Designing a nanobody against ribosomal protein eL20

An arginine on a helix stands out on this face of eL20, offering a positive tip for salt bridges and a long stem for other side chains to lean on. The target is large ribosomal subunit protein eL20 from the TACK group of archaea, and the binder is a nanobody.

Target sequence: MEVKEFLVEGEVRLKDGWKKFKVKRRGIKEEDVKEKVYSDMGGRFKVKRSAVKIYKVQALEGEEVVEDAA

Starting nanobody: QVQLVESGGGSVQAGGSLRLSCAASGRTSSIKAMAWFRQAPGKERENVAVIDYIFDFAYYAESVKGRFTISRDNAKNTVYLQMNSLKPEDTAVYYCAATVRHYAPLRDPDDADYWGQGTQVTVSS

The two are predicted to dock like this:
């Protein structure tokens, strides 16, 4: 089982409004990277999980990315 | 160790614009966020804007939202603060700050691991 890079897209509610994010994170599977994002948001910004919306998690399998479709 | 050097401060009439720069040097790859704070005479140092490196977004104090924009140039290890529609209430010493701690969002001064020297911004009527 290999560490992969995932594209994680969502938004978080902060004091000055909702902030969209689209970030790459490394992990073994989707659930791992989602939990990392929730935990980072909670620890970093002191927000509850309900303030974080994750819309998309997509593995980037080491193939060359030829377009920005995801 | 990280060093921060600010520039771009000065005097301007109300309604004017200024752009502050903060050049980071040293172990810049460890930086997790950078921010601008300001301190007016007789007041506590307050957060103005943060650019978060973990999630790649910016957030602002309510008093500057819509007028100020924080941005970065990773190739130059530099963070900018574009200040538009300046008001006399924006008069303060502006400080650049950085944190290398993963769970320090740089909203409070205690989150900062490194500070710049400060640059004066004066807005006259």
């Amino acid at each position: 089982m290999e560490v992969k890079e995932f594209l994680v897209e969502g938004e978080v509610r902060l004091k000055d409004g909702w902030k969209k994010f689209k970030v790459k994170r490394r992990g073994i599977k989707e659930e791992d990277v989602k939990e990392k994002v929730y935990s980072d948001m909670g620890g970093r910004f002191k927000v509850k999980r309900s303030a974080v919306k994750i819309y998309k998690v997509q593995a980037l399998e080491g193939e060359e990315v030829v377009e920005d479709a995801a | 160790q990280v060093q921060l050097v600010e520039s771009g401060g000065g005097s301007v009439q109300a309604g004017g614009s200024l752009r502050l720069s903060c050049a980071a040097s040293g172990r810049t790859s460890s930086i997790k966020a950078m921010a601008w704070f300001r301190q007016a005479p007789g007041k506590e140092r307050e957060n103005v804007a943060v650019i978060d490196y973990i999630f790649d977004f910016a957030y602002y104090a309510e008093s500057v939202k819509g007028r100020f924009t924080i941005s970065r140039d990773n190739a130059k290890n530099t963070v900018y603060l574009q200040m538009n529609s300046l008001k006399p209430e924006d008069t303060a010493v502006y400080y650049c700050a950085a944190t290398v701690r993963h769970y320090a969002p740089l909203r409070d001064p205690d989150d900062a691991d490194y500070w710049g020297q400060g640059t004066q911004v004066t807005v006259s009527s």

Numbering runs sequentially along each chain, with no antibody scheme. The arginine is the target's Arg44, and the nanobody approaches it with all three CDR loops. Nothing here is measured: structures and binding effects alike are computational predictions. Each round modifies the parent sequence, meaning the best design so far, and every substitution is in the binder.

Round 1 is D52N+Y103T. Asp52 in CDR2 forms a salt bridge with the target's Arg44, and Tyr103 in CDR3 rests on Gly43 and Arg44. This form of the binder is predicted to grip far less tightly, and no reliable complex emerges. Losing the charge pair is a plausible cause, though the substitutions are not separated.

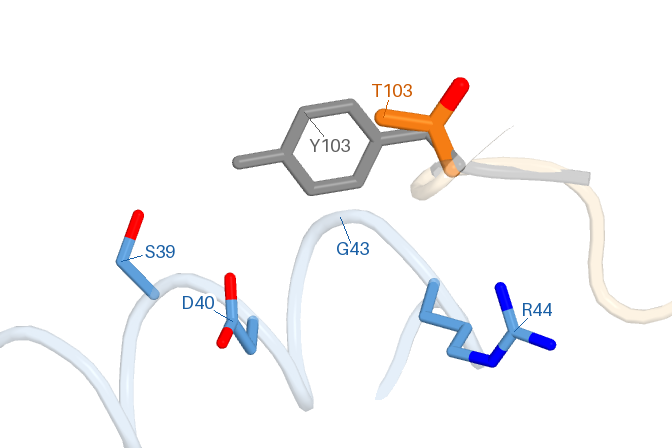
Y103T on the parent's pose near Asp40, Gly43 and Arg44, with the old side chain gray, the new orange and target residues blue. These views use one predicted model apiece and draw its polar contacts as dashes; some don't hold up in repeat predictions, and the text doesn't count them.

Round 2 tries I54F. Ile54 in CDR2 lies against the target's Arg44 and hydrogen bonds to Arg25 through its backbone. The short version: much worse predicted binding. The binder has no dependable placement, perhaps because a ring is too bulky here.

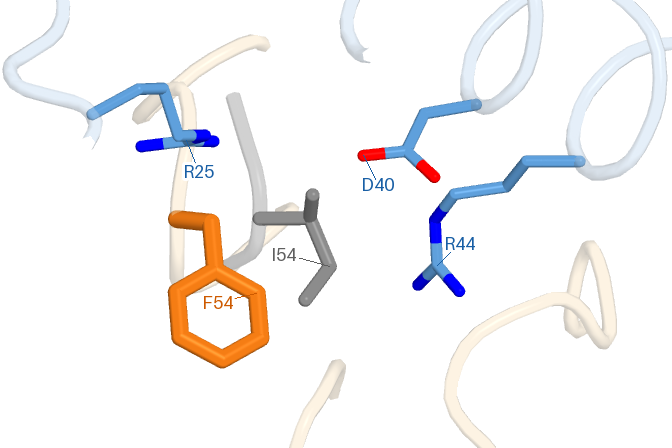
I54F on the parent's pose, with Arg25, Asp40 and Arg44.

Round 3 is A33L+R107N. Ala33 in CDR1 grazes the target's Arg44, and Arg107 in CDR3 grazes Phe45. When these enter the parent sequence, predicted binding declines sharply and the pose becomes uncertain. Such faint contacts do not explain the loss.

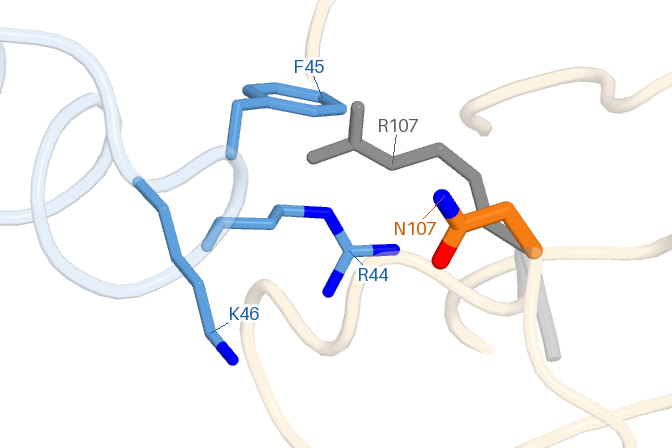
R107N on the parent's pose, with Arg44, Phe45 and Lys46.

Round 4 brings I54V, trimming one carbon from the isoleucine beside the target's Arg44. With valine in place, predicted binding rises. Val54 keeps both the Arg44 contact and the backbone bond to Arg25, so the smaller side chain may simply fit more comfortably. This becomes the parent sequence.

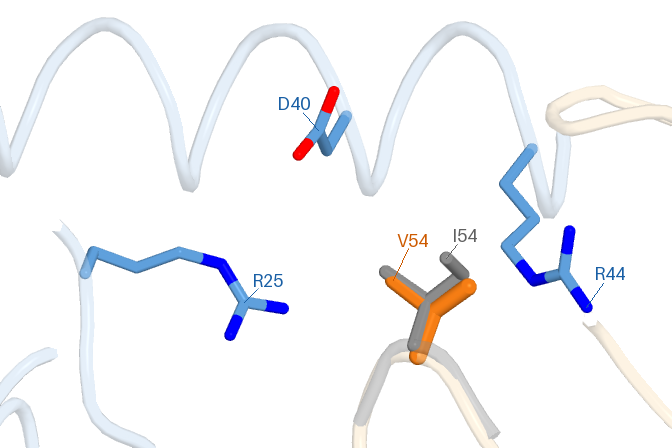
I54V with Arg25, Asp40 and Arg44.

Round 5 is K32R+F55I. Lys32 in CDR1 makes a backbone hydrogen bond to the target's Arg44, while Phe55 in CDR2 sits among Phe21, Val23, Asp40, Met41, Arg44 and Phe45. The modelled interaction loses much of its strength, leaving no trustworthy pose. Isoleucine may cover this largely hydrophobic patch poorly, although K32R could share the blame.

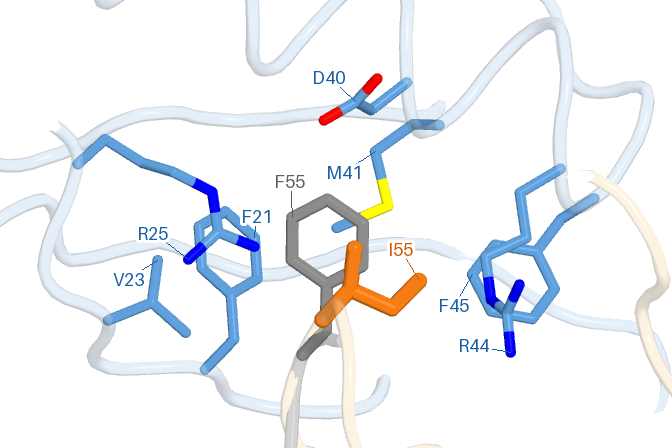
F55I on the parent's pose, with Phe21, Val23, Met41 and Phe45.

Round 6 combines F57M+H102W+A104D. Phe57 in CDR2 covers the target's Val12, Leu14, Lys19 and Phe45. In CDR3, His102 hydrogen bonds to Asp40 and, by its backbone, to Arg44, which Ala104 brushes. In silico, the trio is expected to lower affinity greatly. With no credible complex, the loss cannot be traced to any one substitution.

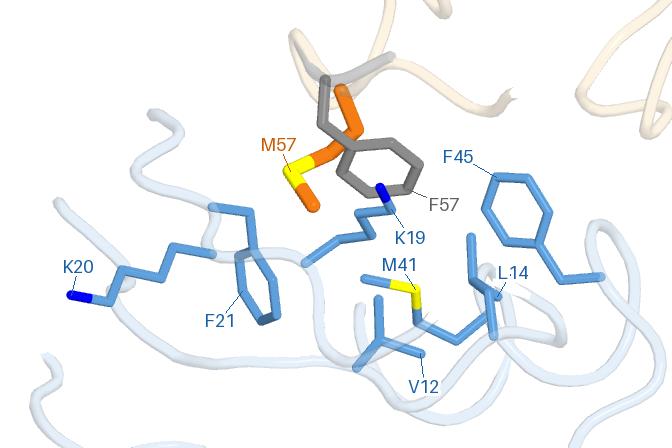
F57M on the parent's pose, with Val12, Leu14, Lys19 and Phe45.

Round 7, V54I+H102F, restores isoleucine beside the target's Arg44 and replaces the histidine bonded to Asp40. This form is expected to grip less tightly. Phe102 touches Asp40 and Arg44 and retains its backbone bond, but its ring cannot hydrogen bond to Asp40. Ile54 loses the Arg25 bond, and Tyr103 slips off Arg44. Since isoleucine already trails valine, the cost of H102F itself is unclear.

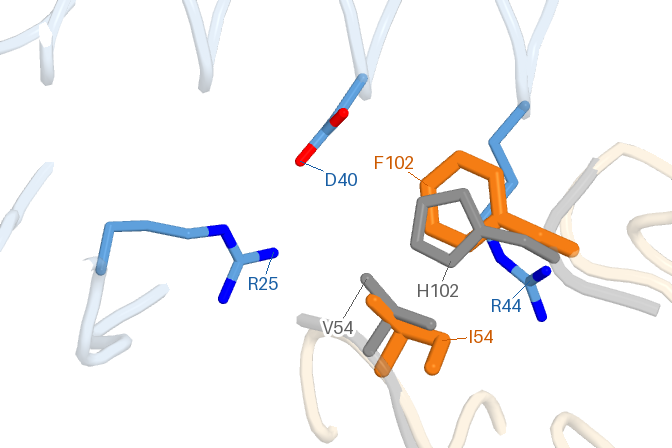
V54I+H102F with Arg25, Asp40 and Arg44.

Round 8 tests D52S alone, replacing the aspartate paired with the target's Arg44. In short, binding is predicted to be far worse, with no convincing docked arrangement. Neither serine nor round 1's asparagine carries a charge, which suggests that the salt bridge anchors the binder.

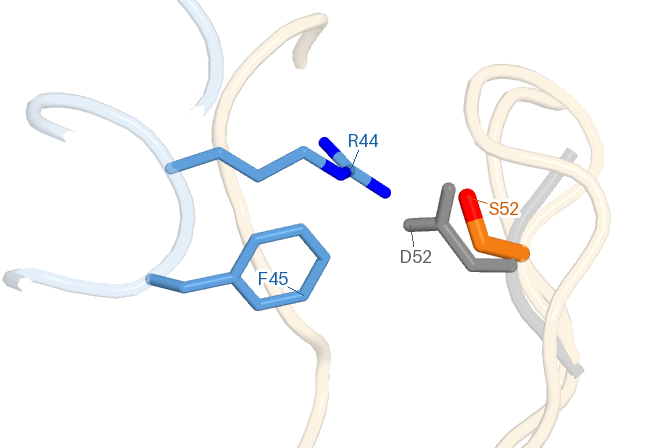
D52S on the parent's pose, with Arg44 and Phe45.

Round 9 is F55Y+R101P+P105N. Phe55 occupies the hydrophobic patch, while in CDR3 Arg101 skims the target's Arg44 and Pro105 rests on Phe45. Once these are introduced, computed binding declines steeply and the pose is unreliable. A hydroxyl might be costly to bury, but moving prolines could equally reshape CDR3.

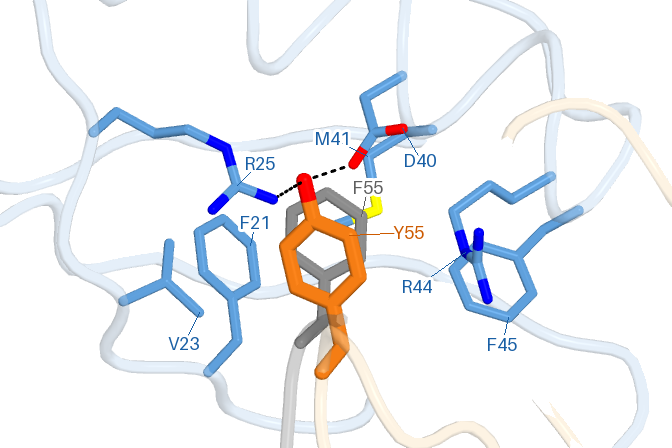
F55Y with Phe21, Val23, Met41 and Phe45.

Round 10 tries A58I. Ala58 in CDR2 hydrogen bonds to the target's Lys19 through its backbone. With isoleucine in place, predicted binding falls. That bond survives and Phe57 gains Phe21 and Met41, but Phe55 leaves Val23, and the framework's Tyr60 and Lys65 lose their hydrogen bonds to Asp16. The added bulk seems to shift its neighbors.

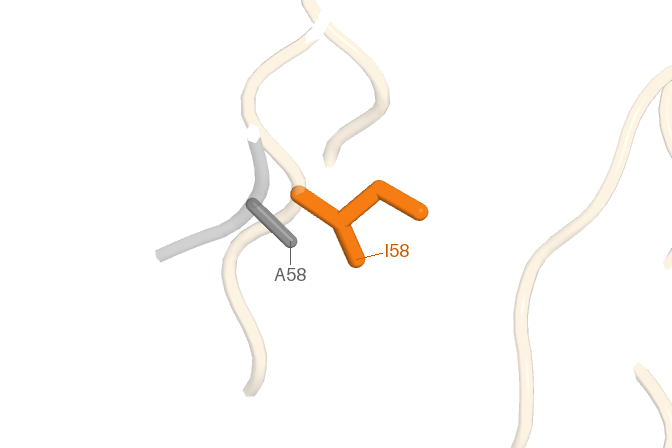
A58I, with no target residue close enough to draw.

Round 11 is A33P, at the alanine just within reach of the target's Arg44. The interaction is predicted to weaken drastically, and no pose can be trusted. Together with the leucine variant, this hints that the position supports the binder's own shape and tolerates little beyond alanine.

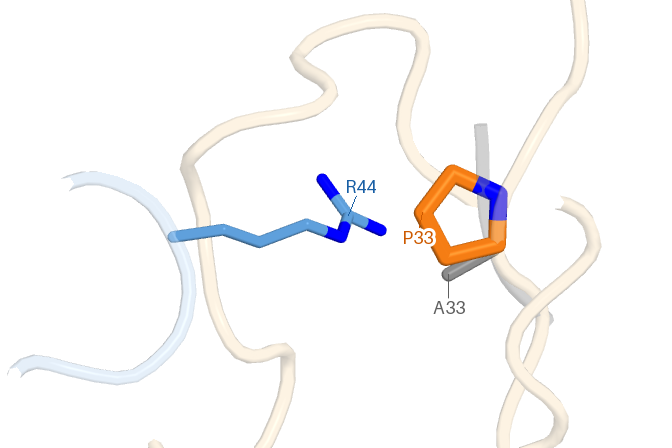
A33P on the parent's pose, with Arg44.

Round 12 brings Y59N. Tyr59 in CDR2 lies on the target's Leu14 and Phe45. In silico, the substitution should leave predicted affinity about the same. Asn59 contacts Asp16 instead, and the binder's Arg107 reaches Lys15, perhaps offsetting the lost ring. The parent sequence keeps its tyrosine.

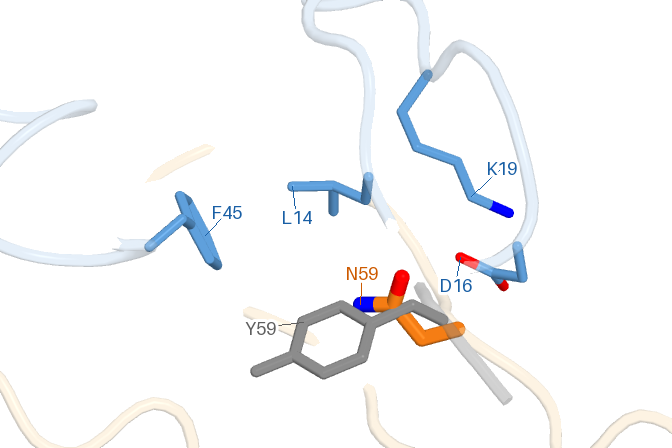
Y59N with Leu14, Asp16, Lys19 and Phe45.

Round 13 is P105S+R107D. Pro105 rests on the target's Phe45, and in the current parent Arg107 forms a salt bridge with Asp16. This form is predicted to grip more tightly. Ser105 stays on Phe45 and adds a backbone-to-backbone hydrogen bond with Arg44, plausibly because serine has the amide hydrogen that proline lacks. Asp107 pairs with Lys15, which also bonds to the framework's Asn47, while Asp52 gains Phe45 and Phe57 gains Phe21. Either substitution could be responsible, and both carry forward.

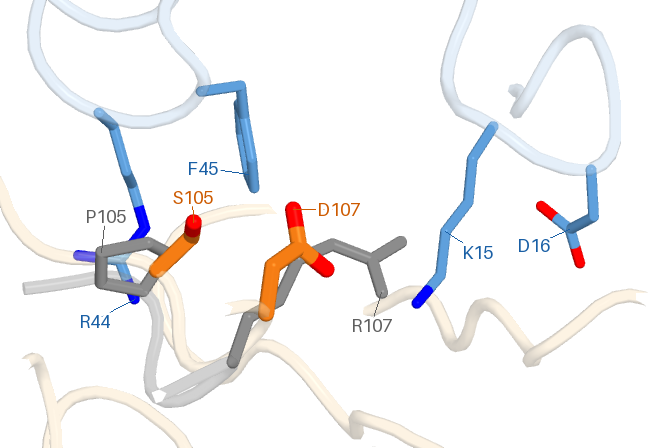
P105S+R107D with Lys15, Asp16, Arg44 and Phe45.

Round 14 tries F57V+A104D. Phe57 now spans the target's Val12, Leu14, Lys19, Phe21 and Phe45, and Ala104 brushes Arg44. The short version: binding is predicted to be much weaker, without a settled pose. Valine probably cannot cover that surface, but A104D accompanies both replacements of Phe57, so the cause stays open.

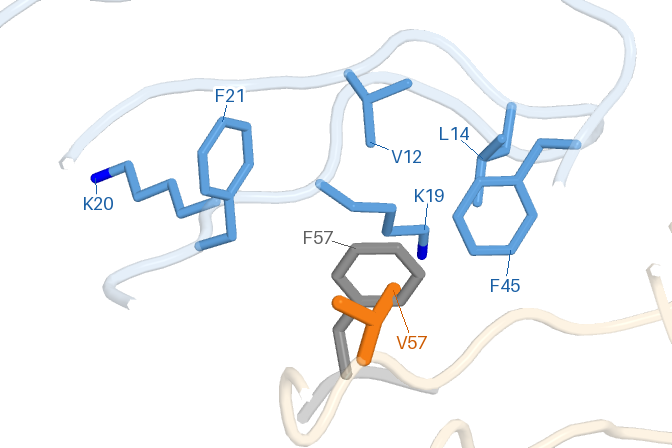
F57V on the parent's pose, with Val12, Leu14, Lys19, Phe21 and Phe45.

Round 15 combines A58V+R101W+S105E. Ala58 bonds to the target's Lys19, Arg101 skims Arg44, and Ser105 bonds to Arg44 while touching Phe45. When these join the parent sequence, expected binding drops a long way and the complex is poorly defined. All three add bulk, so crowding is possible, with round 10 casting some suspicion on position 58.

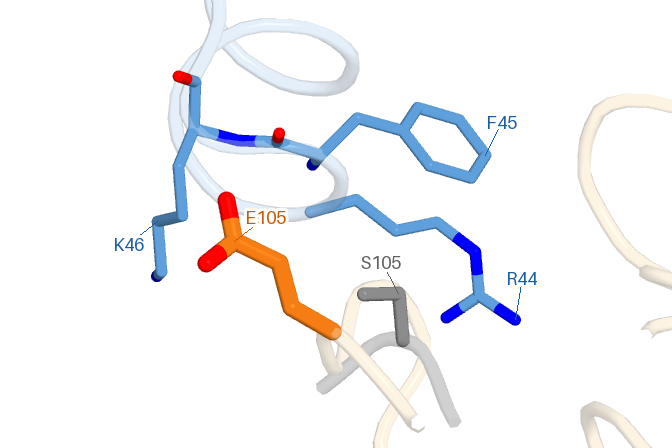
S105E on the parent's pose, with Arg44, Phe45 and Lys46.

Round 16 is A33V+D107E. Ala33 grazes the target's Arg44, and Asp107 pairs with Lys15. With both in place, modelled binding falls sharply. Val33 still only grazes Arg44, and Glu107 makes faint contact with Lys15 without the salt bridge. Lys32 loses its bond to Arg44, and Asp52 leaves Phe45. Glutamate may be too long, valine may disturb CDR1, or both.

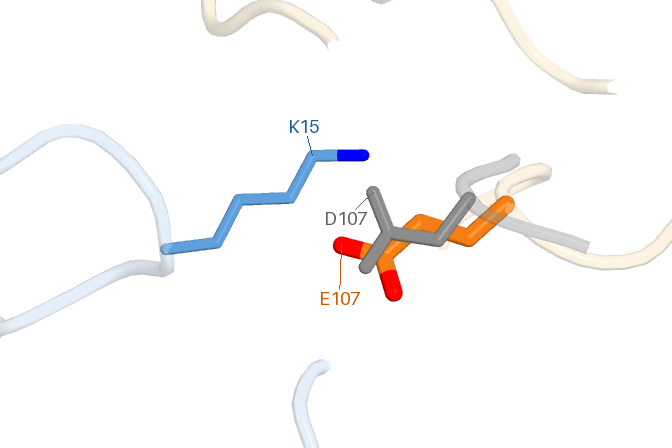
D107E with Lys15.

Round 17 tests V54W, at the valine that leans on the target's Arg44 and, in the current parent, lacks its earlier bond to Arg25. The predicted interaction loses a great deal of strength. Trp54 touches Arg25, Asp40 and Arg44, and Tyr103 gains a hydrogen bond to Asp40, but Phe55 loses contact with that aspartate and His102 loses its bond to it. As with phenylalanine, a large ring appears to crowd this spot.

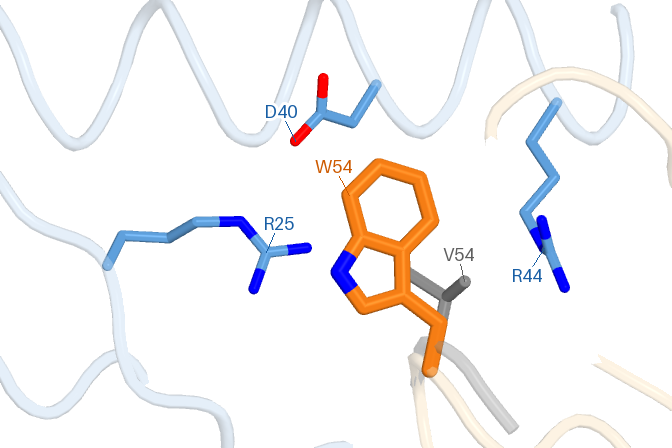
V54W with Arg25, Asp40 and Arg44.

Round 18 is F55W+Y103D+L106G. Phe55 sits in the hydrophobic patch, Tyr103 rests on the target's Gly43, and Leu106 in CDR3 has no lasting target contact. In silico, the combination is expected to raise affinity. Trp55 keeps Phe21, Val23, Met41 and Phe45, trading Asp40 and Arg44 for Arg25 and Val37. Asp103 lightly touches Gly43, Arg44 and Lys46, and Gly106 makes no steady contact. Val54 regains its backbone bond to Arg25 and Ser105 bonds to Arg44's backbone, while His102 loses its bond to Asp40. Fuller coverage by tryptophan is a plausible reason, though no variant isolates it. All three carry forward.

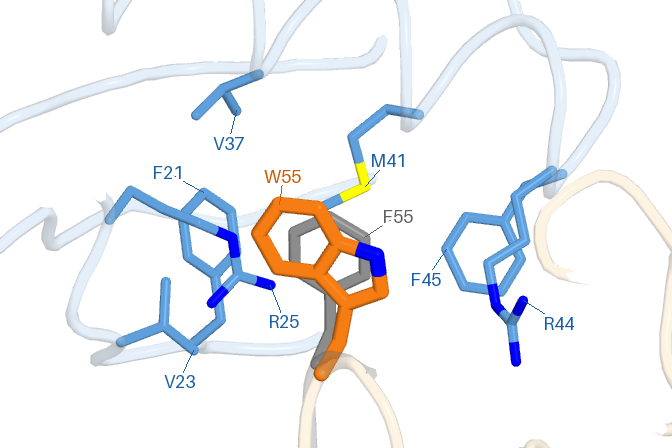
F55W with Phe21, Val23, Arg25, Val37, Met41 and Phe45.

The best design overall thus carries I54V+F55W+Y103D+P105S+L106G+R107D. It has a confidently modelled interface and is predicted to bind far better than the starting nanobody.

Final nanobody: QVQLVESGGGSVQAGGSLRLSCAASGRTSSIKAMAWFRQAPGKERENVAVIDYVWDFAYYAESVKGRFTISRDNAKNTVYLQMNSLKPEDTAVYYCAATVRHDASGDDPDDADYWGQGTQVTVSS

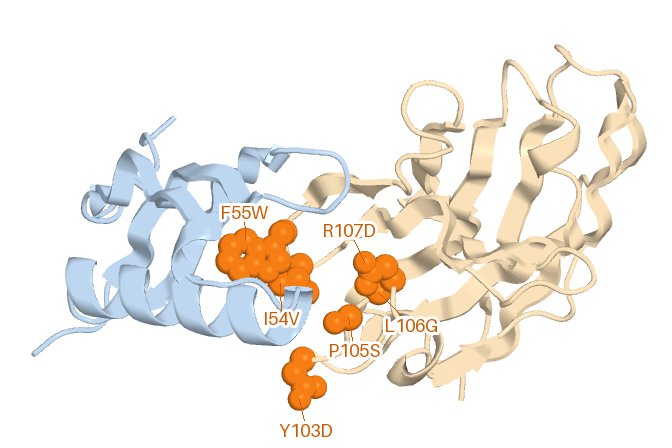
The final complex, with the target pale blue, the binder pale orange and the changed side chains as orange spheres.

The predictions favor a binder that surrounds the target's Arg44, with aspartate at position 52 for the salt bridge, a compact valine at 54, and hydrogen bonds from Lys32, His102 and Ser105. They favor aromatic rings at 55 and 57 over the hydrophobic surface around the target's Phe21 and Phe45, and aspartate at 107 facing Lys15. The choices at 55, 57, 105 and 107 are less certain, since those positions change only alongside others.

Alanine is favored at binder positions 33 and 58, the latter apparently preserving the framework's bonds to the target's Asp16, whereas position 59 accepts asparagine as well as tyrosine. The clearest things to avoid, by these predictions, are removing the charge at 52, putting a ring at 54, placing proline at 33 and adding bulk at 58.